Scientist: What is the target, and where is its site?

Colleague: It is archaemetzincin, a zinc metalloprotease. The site is a cleft lined by an exposed strand, a histidine-bearing helix and nearby loops. Nothing here has been made or assayed; all structures and binding effects are predictions.

Scientist: The target sequence is MSIILVPIGKVDPVEMQALQASLATAFSGDVVPKKKIPLPATARNTARDQYDAEVVLEYLSLSGEIGGCDRVLGVTDVDLYLPGMNFVFGLAGRRNAVISLYRLRQSFYGLPEDVGVFRRRATVEAVHELGHTFGLAHCDDPRCVMRFSNTISETDVKGPAFCPVCRPRVRAGEATGR

The starting minibinder is QRRRSLRLWASVPLDLADGSPVLMQDFELLARVDDVLVARDPDGRYFYVHADGRIEEVEEEAARALMQ

Computed backbone of the complex, before any changes:
């Protein structure tokens, strides 16, 4: 099983490399970077200055070559939304997920930039969305990456690790390729 | 009438009036029926998310009937 890591549109390659490294720590499989794909024009909502996350996820699903056991994580630095919602941090499907880095920076919230906090948030969000591709729902353990977060601060607290209940379920999914 | 079964999870915000950091809540997105998104929250409650921004809590039976 491999995790295929795909930049969608312009994403800082240093940040992509950092995310690749942290995902390799979180999962037993290889993390394989692929070349960038363009943001689909059909996803753009010009009035909102945002991209429809479902359209982006579908485009990602159609754009790559995927092995039977692989998972795909798309990473974008544009703002994502769904109709009826102001924005989303990410969207996860059966074998594919997408996350946005756009709102993970401290400077977005008017605070001094902190690359360490930014990268931790990106790792937490990526591992969370990939957890959904392994069939995990939510977890009540406050330190589990699958705990839903009520704030960005709670994302910082829970961290990128699966709890002892969720970890074996991910390992089983990696072995079976579901 | 168009129905698409989904198995999607969205990390979505909750708005806070006092300017606090944005809250996140996972929604399981079950289906899209025409322009309505059928979702379920972590507490097992069912919702219709309308394209105009209206979110309507519905009974499980109604949601299942719409999806079928």
């Amino acid at each position: 099983m491999s995790i295929i890591l795909v930049p969608i549109g312009k994403v800082d390659p240093v940040e992509m490399q950092a995310l690749q490294a942290s995902l390799a720590t979180a999962f037993s499989g290889d993390v394989v970077p692929k070349k960038k794909i363009p943001l689909p024009a059909t996803a753009r909502n010009t009035a909102r200055d945002q991209y429809d996350a479902e359209v982006v996820l579908e485009y990602l699903s159609l754009s790559g070559e995927i092995g039977g056991c692989d998972r795909v994580l798309g990473v974008t630095d544009v703002d994502l939304y769904l109709p009826g919602m102001n924005f989303v941090f990410g969207l996860a499907g059966r074998r594919n997920a997408v996350i946005s880095l756009y709102r993970l920076r401290q400077s977005f919230y008017g605070l001094p930039e902190d690359v360490g906090v930014f990268r931790r948030r990106a790792t937490v969000e990526a591992v969370h969305e990939l957890g959904h591709t392994f069939g995990l729902a939510h977890c009540d353990d406050p330190r589990c990456v699958m705990r839903f977060s009520n704030t960005i601060s709670e994302t910082d607290v829970k961290g990128p690790a699966f709890c002892p209940v969720c970890r074996p379920r991910v390992r089983a999914g990696e072995a079976t390729g579901r | 009438q168009r129905r698409r079964s989904l198995r999607l999870w969205a990390s979505v915000p909750l708005d806070l009036a006092d300017g606090s950091p944005v809250l996140m809540q996972d929604f399981e997105l079950l289906a899209r029926v025409d322009d309505v998104l059928v979702a379920r929250d972590p507490d097992g409650r069912y919702f219709y998310v309308h394209a105009d921004g209206r979110i309507e809590e519905v009974e499980e039976e109604a949601a299942r009937a719409l999806m079928q």

Each round alters the incumbent, the best binder so far. Would aspartate in place of Ala51 count as an affinity-maturing swap?

Colleague: Yes, it matures predicted affinity. The starting binder has no reliable pose, whereas now its loop residue Asp51 grazes target Pro83 and Gly84. So light a touch hardly explains the gain, but this becomes the incumbent.

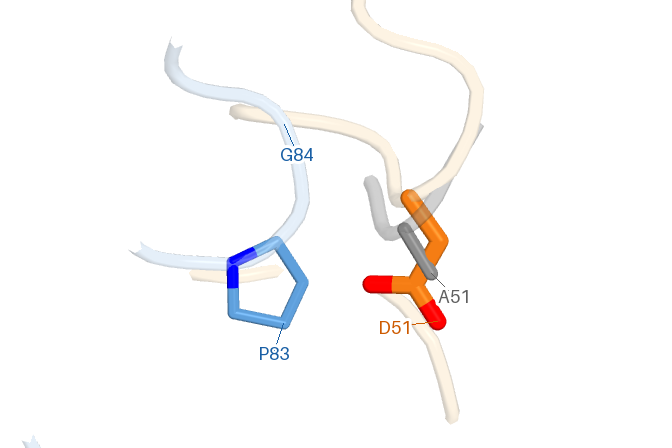
Aspartate in place of Ala51 near target Pro83 and Gly84, with the old side chain gray, the new one orange and target residues blue. Dashes in these pictures mark polar contacts in a single prediction; a bond that most other predictions lack is treated as absent in the text.

Scientist: Do serine in place of Leu23 and tryptophan in place of Asp51 improve binding, or are they a liability?

Colleague: They are a large predicted liability. These loop residues only brush the target, Leu23 at Asn150 and Asp51 at Pro83 and Gly84, yet the variant has no dependable pose. Neither swap can be blamed individually.

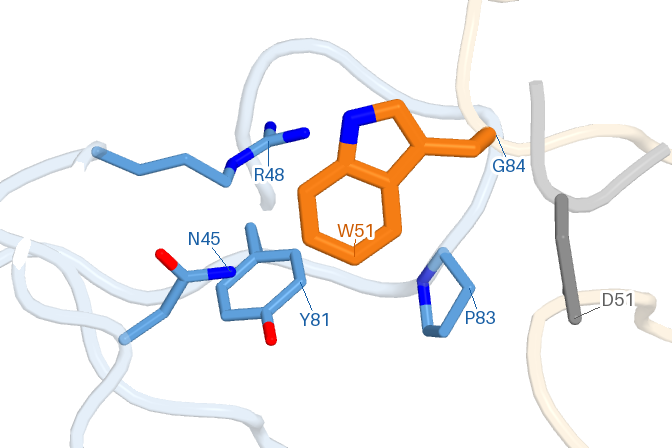
Tryptophan in place of Asp51, with target Asn45, Arg48, Tyr81, Pro83 and Gly84.

Scientist: Could methionine in place of Arg32 weaken the interaction?

Colleague: Yes, the prediction is weaker. In the incumbent, this strand arginine forms a salt bridge with target Glu54. Uncharged methionine cannot, which may be why the pose becomes uncertain.

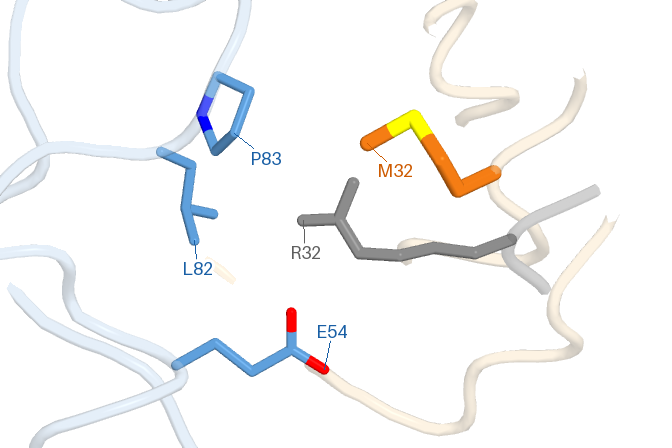
Methionine in place of Arg32, with target Glu54, Leu82 and Pro83.

Scientist: Would you expect aspartate in place of Pro13 and serine in place of Met24 to loosen the binder's hold?

Colleague: Yes, the modelled hold loosens. The binder's strand residue Pro13 rests on target Phe87, while its loop residue Met24 lies against target Phe89 and shares a backbone hydrogen bond with Asn150. No clear pose survives. Small polar groups probably cover those aromatic rings poorly, though either swap could be responsible.

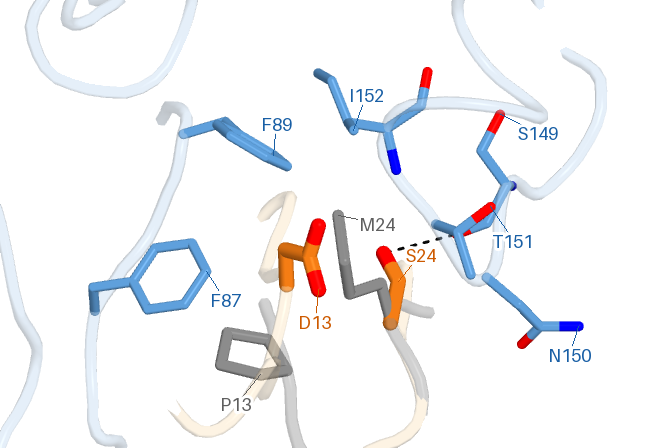
Serine in place of Met24 and aspartate in place of Pro13, with target residues including Phe87, Phe89 and Asn150.

Scientist: Which way does affinity move with threonine in place of Ser11 and serine in place of Gln25?

Colleague: Sharply upward, by prediction, and both carry forward. Like serine, Thr11 pairs its backbone with target Phe89 and Gly90 and hydrogen-bonds to Glu125 and Glu129, but it also packs against Phe89 and Glu125. Binder position 25 skims target Ser149 either way. Binder Leu16 gains packing and a backbone hydrogen bond at target Asn86, while binder Val12 leaves target Val88. Threonine's extra methyl is a plausible cause, but the swaps are not tested separately.

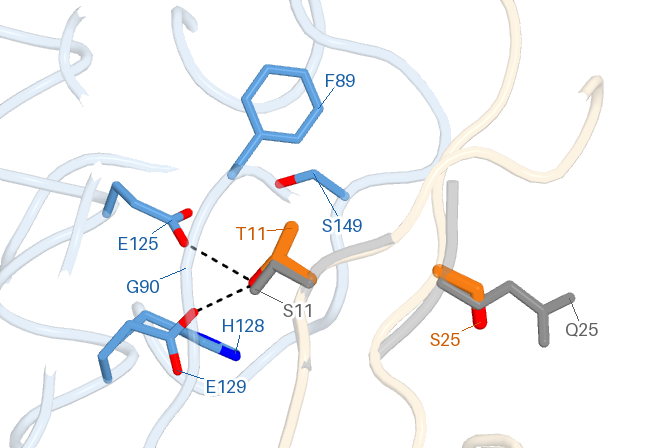
Threonine in place of Ser11 and serine in place of Gln25, with target residues including Phe89, Glu125, Glu129 and Ser149.

Scientist: With glutamate in place of Ala10 and asparagine in place of Leu23, would binding be weaker than the incumbent's, or stronger?

Colleague: Much weaker, the prediction says. Ala10, on the binder's pairing strand, lightly touches target Leu82, Gly90 and Leu91, and Leu23 brushes target Asn150 and Thr151. The variant cannot be placed with confidence. A charge may suit Ala10's nonpolar surroundings badly, but the other swap could matter too.

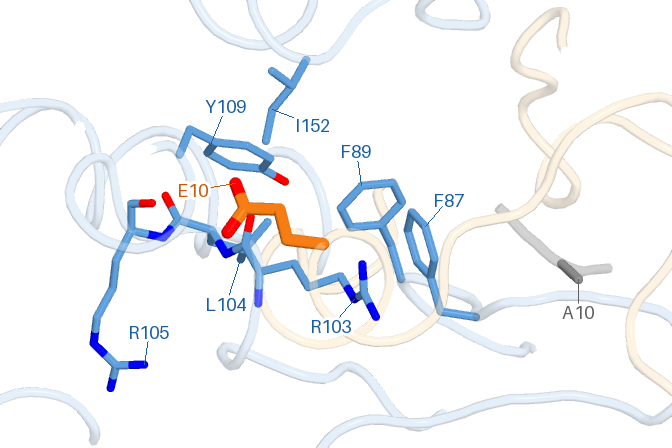
Glutamate in place of Ala10, overlaid on the earlier pose, with target residues including Phe87, Phe89 and Arg103.

Scientist: Would aspartate in place of Pro42 mature affinity?

Colleague: No, it badly erodes predicted affinity. This loop proline packs against target His138 and Phe148, while aspartate keeps only His138. Binder Met24 and Asp26 pick up Phe148, but Met24 loses target Ile152 and binder Leu16 loses its hydrogen bond to target Asn86. A nonpolar ring seems to suit this aromatic patch better than a carboxylate.

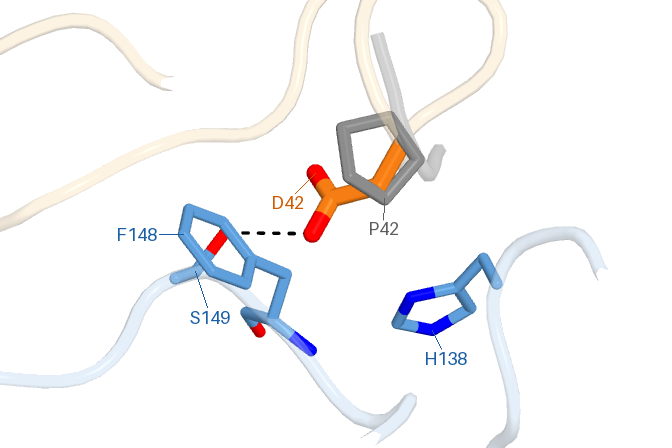
Aspartate in place of Pro42, with target His138, Phe148 and Ser149.

Scientist: Is proline in place of Leu23 an improvement or a liability?

Colleague: A serious liability in the prediction. Proline still grazes target Asn150 but no longer Thr151, and binder Val12 regains target Val88. Those small shifts don't explain the drop; perhaps proline constrains the loop awkwardly.

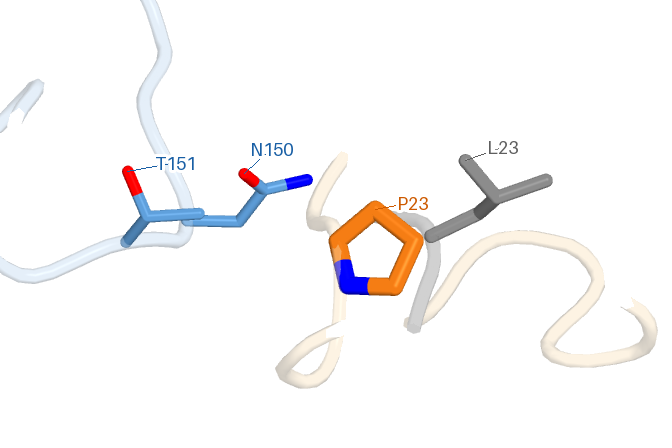
Proline in place of Leu23, with target Asn150 and Thr151.

Scientist: Could alanine in place of Leu16 and threonine in place of Val22 weaken the interaction?

Colleague: Unlikely; predicted binding stays similar, and the incumbent stands. Ala16 gives up leucine's packing and backbone hydrogen bond at target Asn86. Thr22 adds faint contact with target Phe87 and Ile152 to valine's with Asn150 and Thr151, and binder Phe27 leaves target Met85. Either the lost contacts matter little or the swaps offset each other.

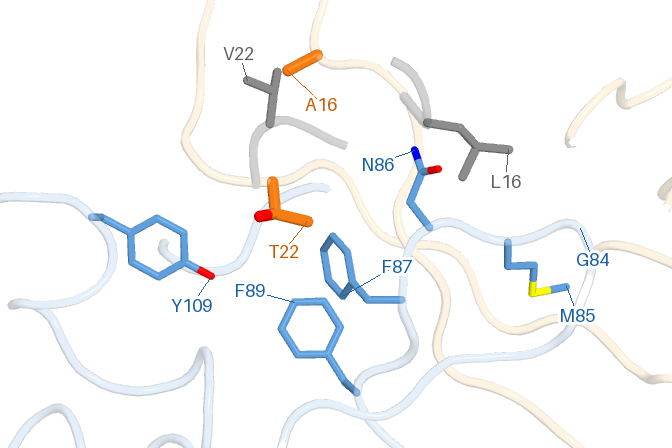
Threonine in place of Val22 and alanine in place of Leu16, with target residues including Met85, Asn86 and Phe87.

Scientist: Would glutamine in place of Trp9 and tryptophan in place of Leu23 loosen the hold?

Colleague: Yes, the computed hold loosens greatly. Trp9 pairs its backbone with target Ala92 and packs against His132 and Ala137, whereas Leu23 is marginal to the interface. No trustworthy pose remains. Losing the broad indole ring could explain it, but position 23 is sensitive even alone.

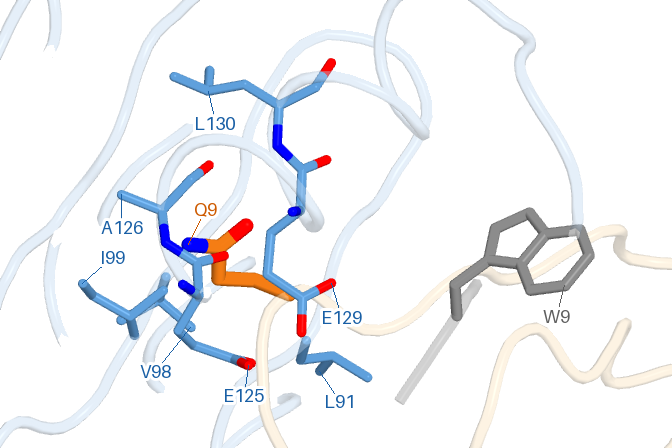
Glutamine in place of Trp9, overlaid on the earlier pose, with target residues including Leu91, Glu125 and Glu129.

Scientist: Where does affinity go with asparagine in place of Asp26 and aspartate in place of Pro42?

Colleague: Steeply downward, as modelled. Asp26, on a binder strand, hydrogen-bonds to target His128 and His132 and packs on His128; asparagine retains only the His132 bond. Asp42 gains a hydrogen bond to target His138 but again loses Phe148. Binder Leu16 and Met24 leave target Asn86 and Ser149 respectively, while binder Val12 regains target Val88. Asp42 is costly alone, so asparagine's share is unclear.

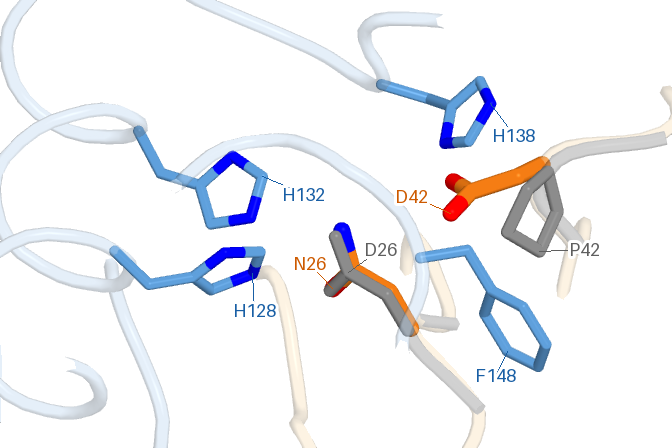
Asparagine in place of Asp26 and aspartate in place of Pro42, with target His128, His132, His138 and Phe148.

Scientist: Would a variant with glutamine in place of Arg4 and alanine in place of Ser25 bind more weakly than the incumbent, or more strongly?

Colleague: Far more weakly, by prediction. Arg4, on the binder's first strand, forms a salt bridge with target Glu54, while glutamine finds no lasting contact. Ala25 skims target Ser149 as serine does, and binder Leu16 loses target Asn86. The missing charge is the likelier cause, though it is not isolated.

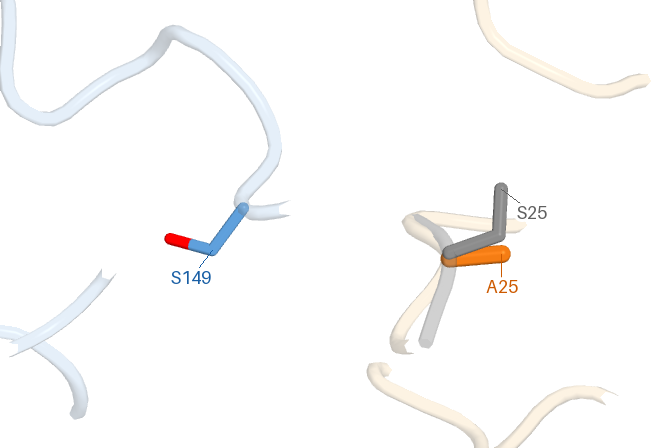
Alanine in place of Ser25, with target Ser149.

Scientist: Would asparagine in place of Val49 be affinity-maturing?

Colleague: No, predicted affinity falls heavily. This strand valine packs against target Gly84 and Met85, and with asparagine the pose is uncertain. A polar amide presumably fits that nonpolar contact poorly, and it may also destabilize the strand.

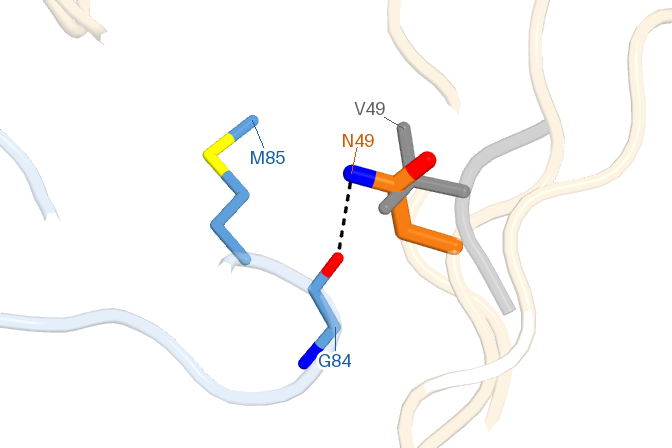
Asparagine in place of Val49, with target Gly84 and Met85.

Scientist: Does glutamine in place of Arg32 help binding, or is it a liability?

Colleague: It is a major predicted liability. In this incumbent Arg32 only grazes target Glu54 and Pro83, yet the variant has no reliable pose. Methionine and glutamine both remove the positive charge, so attraction to Glu54 may matter even without a close salt bridge.

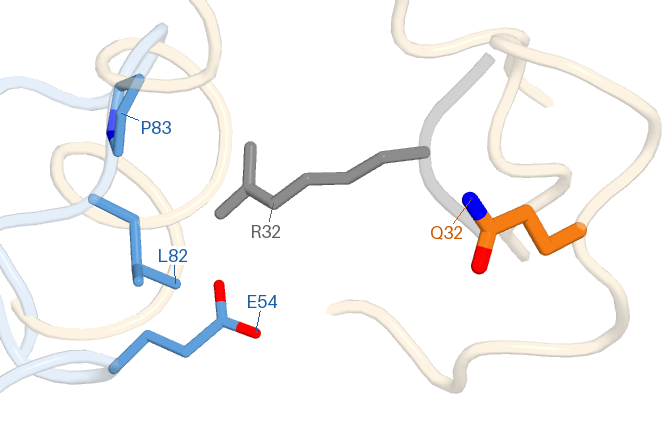
Glutamine in place of Arg32, overlaid on the earlier pose, with target Glu54, Leu82 and Pro83.

Scientist: Could isoleucine in place of Leu8 weaken the interaction?

Colleague: Yes, it is predicted to weaken it greatly. Both strand residues pack against target Glu54 and Leu91, and the only contact lost is binder Leu16's hydrogen bond to target Asn86. That hardly accounts for the drop; branching nearer the backbone may fit less well.

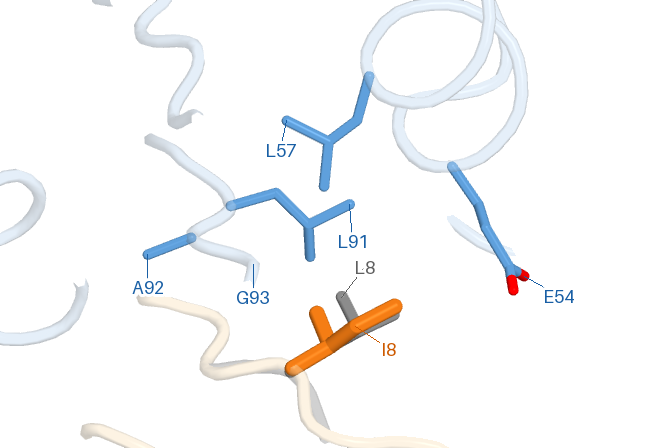
Isoleucine in place of Leu8, with target residues including Glu54, Leu57 and Leu91.

Scientist: Would you expect asparagine in place of Pro13 to loosen the hold?

Colleague: No, the predicted hold tightens, giving a new incumbent. Asn13 keeps proline's packing on target Phe87, adds backbone hydrogen bonds with Asn86 and Phe87, and makes a further hydrogen bond to Asn86. Binder Val12, Leu14 and Met24 gain target Val88, Met85 and Asn150 respectively, though Leu16 loses target Asn86 and Met24 loses target Ile152. Proline lacks a backbone NH, so asparagine plausibly extends the strand pairing. Aspartate has that NH too, but it is charged and its round also removes Met24.

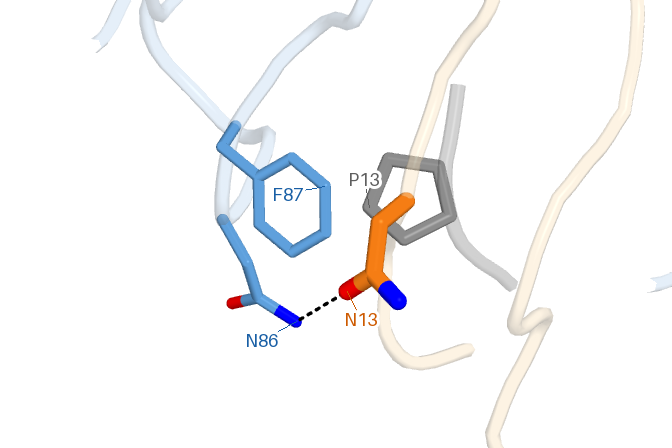
Asparagine in place of Pro13, with target Asn86 and Phe87.

Scientist: Which direction does affinity take with threonine in place of Asp15?

Colleague: Far downward, as computed. Asp15 hydrogen-bonds to target Asn86, while threonine makes no stable contact. Binder Asn13 also loses its hydrogen bonds to target Asn86 and Phe87, although binder Val49 gains target Met85. Aspartate appears to secure this end of the paired strand.

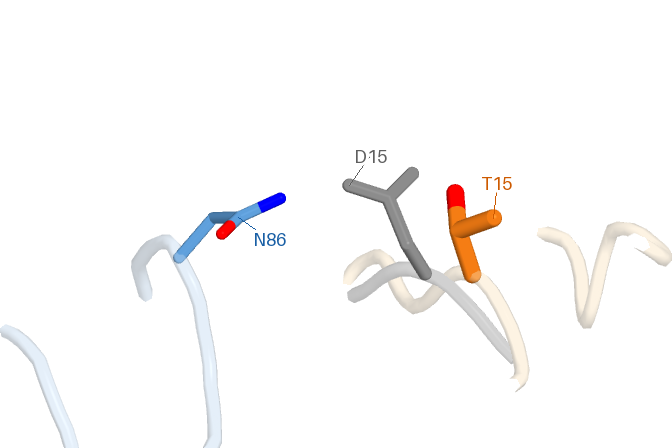
Threonine in place of Asp15, with target Asn86.

Scientist: With threonine in place of Leu23 and serine in place of Asp26, is binding weaker than the incumbent's, or stronger?

Colleague: Much weaker, the prediction suggests. Thr23 packs on target Asn150, where leucine brushes Phe89, Asn150 and Thr151. Ser26 keeps the hydrogen bonds to target His128 and His132 but loses packing on His128 and His138. Binder Asn13 loses its bonds to target Asn86, and binder Arg7 is no longer near the like-charged target Arg94. Hydrogen bonds alone may not suffice at position 26, but either swap could be responsible.

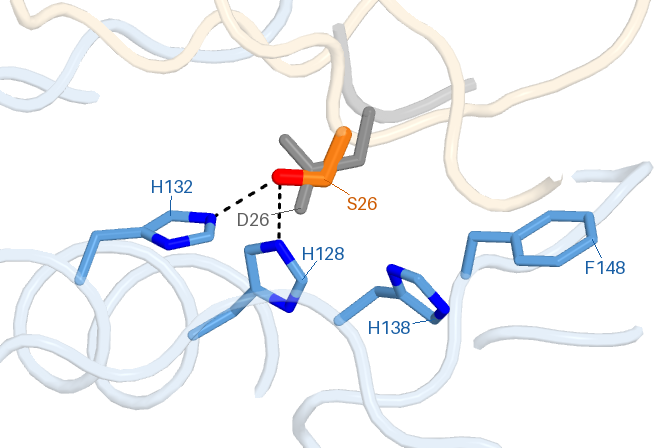
Serine in place of Asp26, with target His128, His132, His138 and Phe148.

Scientist: Which design is best overall?

Colleague: The one carrying Thr11, Asn13, Ser25 and Asp51, with a confidently modelled interface and far better predicted binding than the start. Its sequence is QRRRSLRLWATVNLDLADGSPVLMSDFELLARVDDVLVARDPDGRYFYVHDDGRIEEVEEEAARALMQ

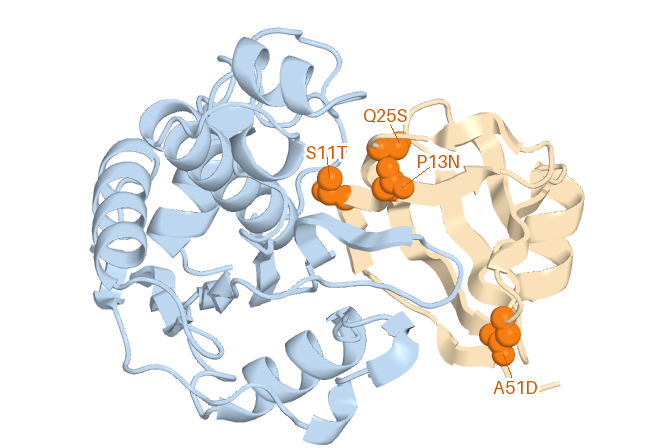
The final complex, with the target pale blue, the binder pale orange and side chains that differ from the start as orange spheres.

Scientist: So what does this target want from a binder?

Colleague: The predictions favor a strand that pairs with the target's own, from Asn86 to Ala92. Along it, they favor binder Leu8 against target Leu91, a large aromatic at 9 against His132, threonine at 11 between Phe89 and the glutamates 125 and 129, and asparagine at 13 and aspartate at 15 bonding to Asn86.

Around it, they favor binder arginines at 4 and 32 facing target Glu54, aspartate at 26 by the histidines, and nonpolar packing from binder Met24, Pro42 and Val49 on target Phe89, Phe148 and Gly84 respectively. Support for positions 4, 9, 11, 24 and 26 comes only from paired swaps.

They argue against neutralizing those arginines, making the nonpolar contacts polar, or assuming that a lightly touching residue like Leu23, or a conservative swap like isoleucine in place of Leu8, can be changed for free.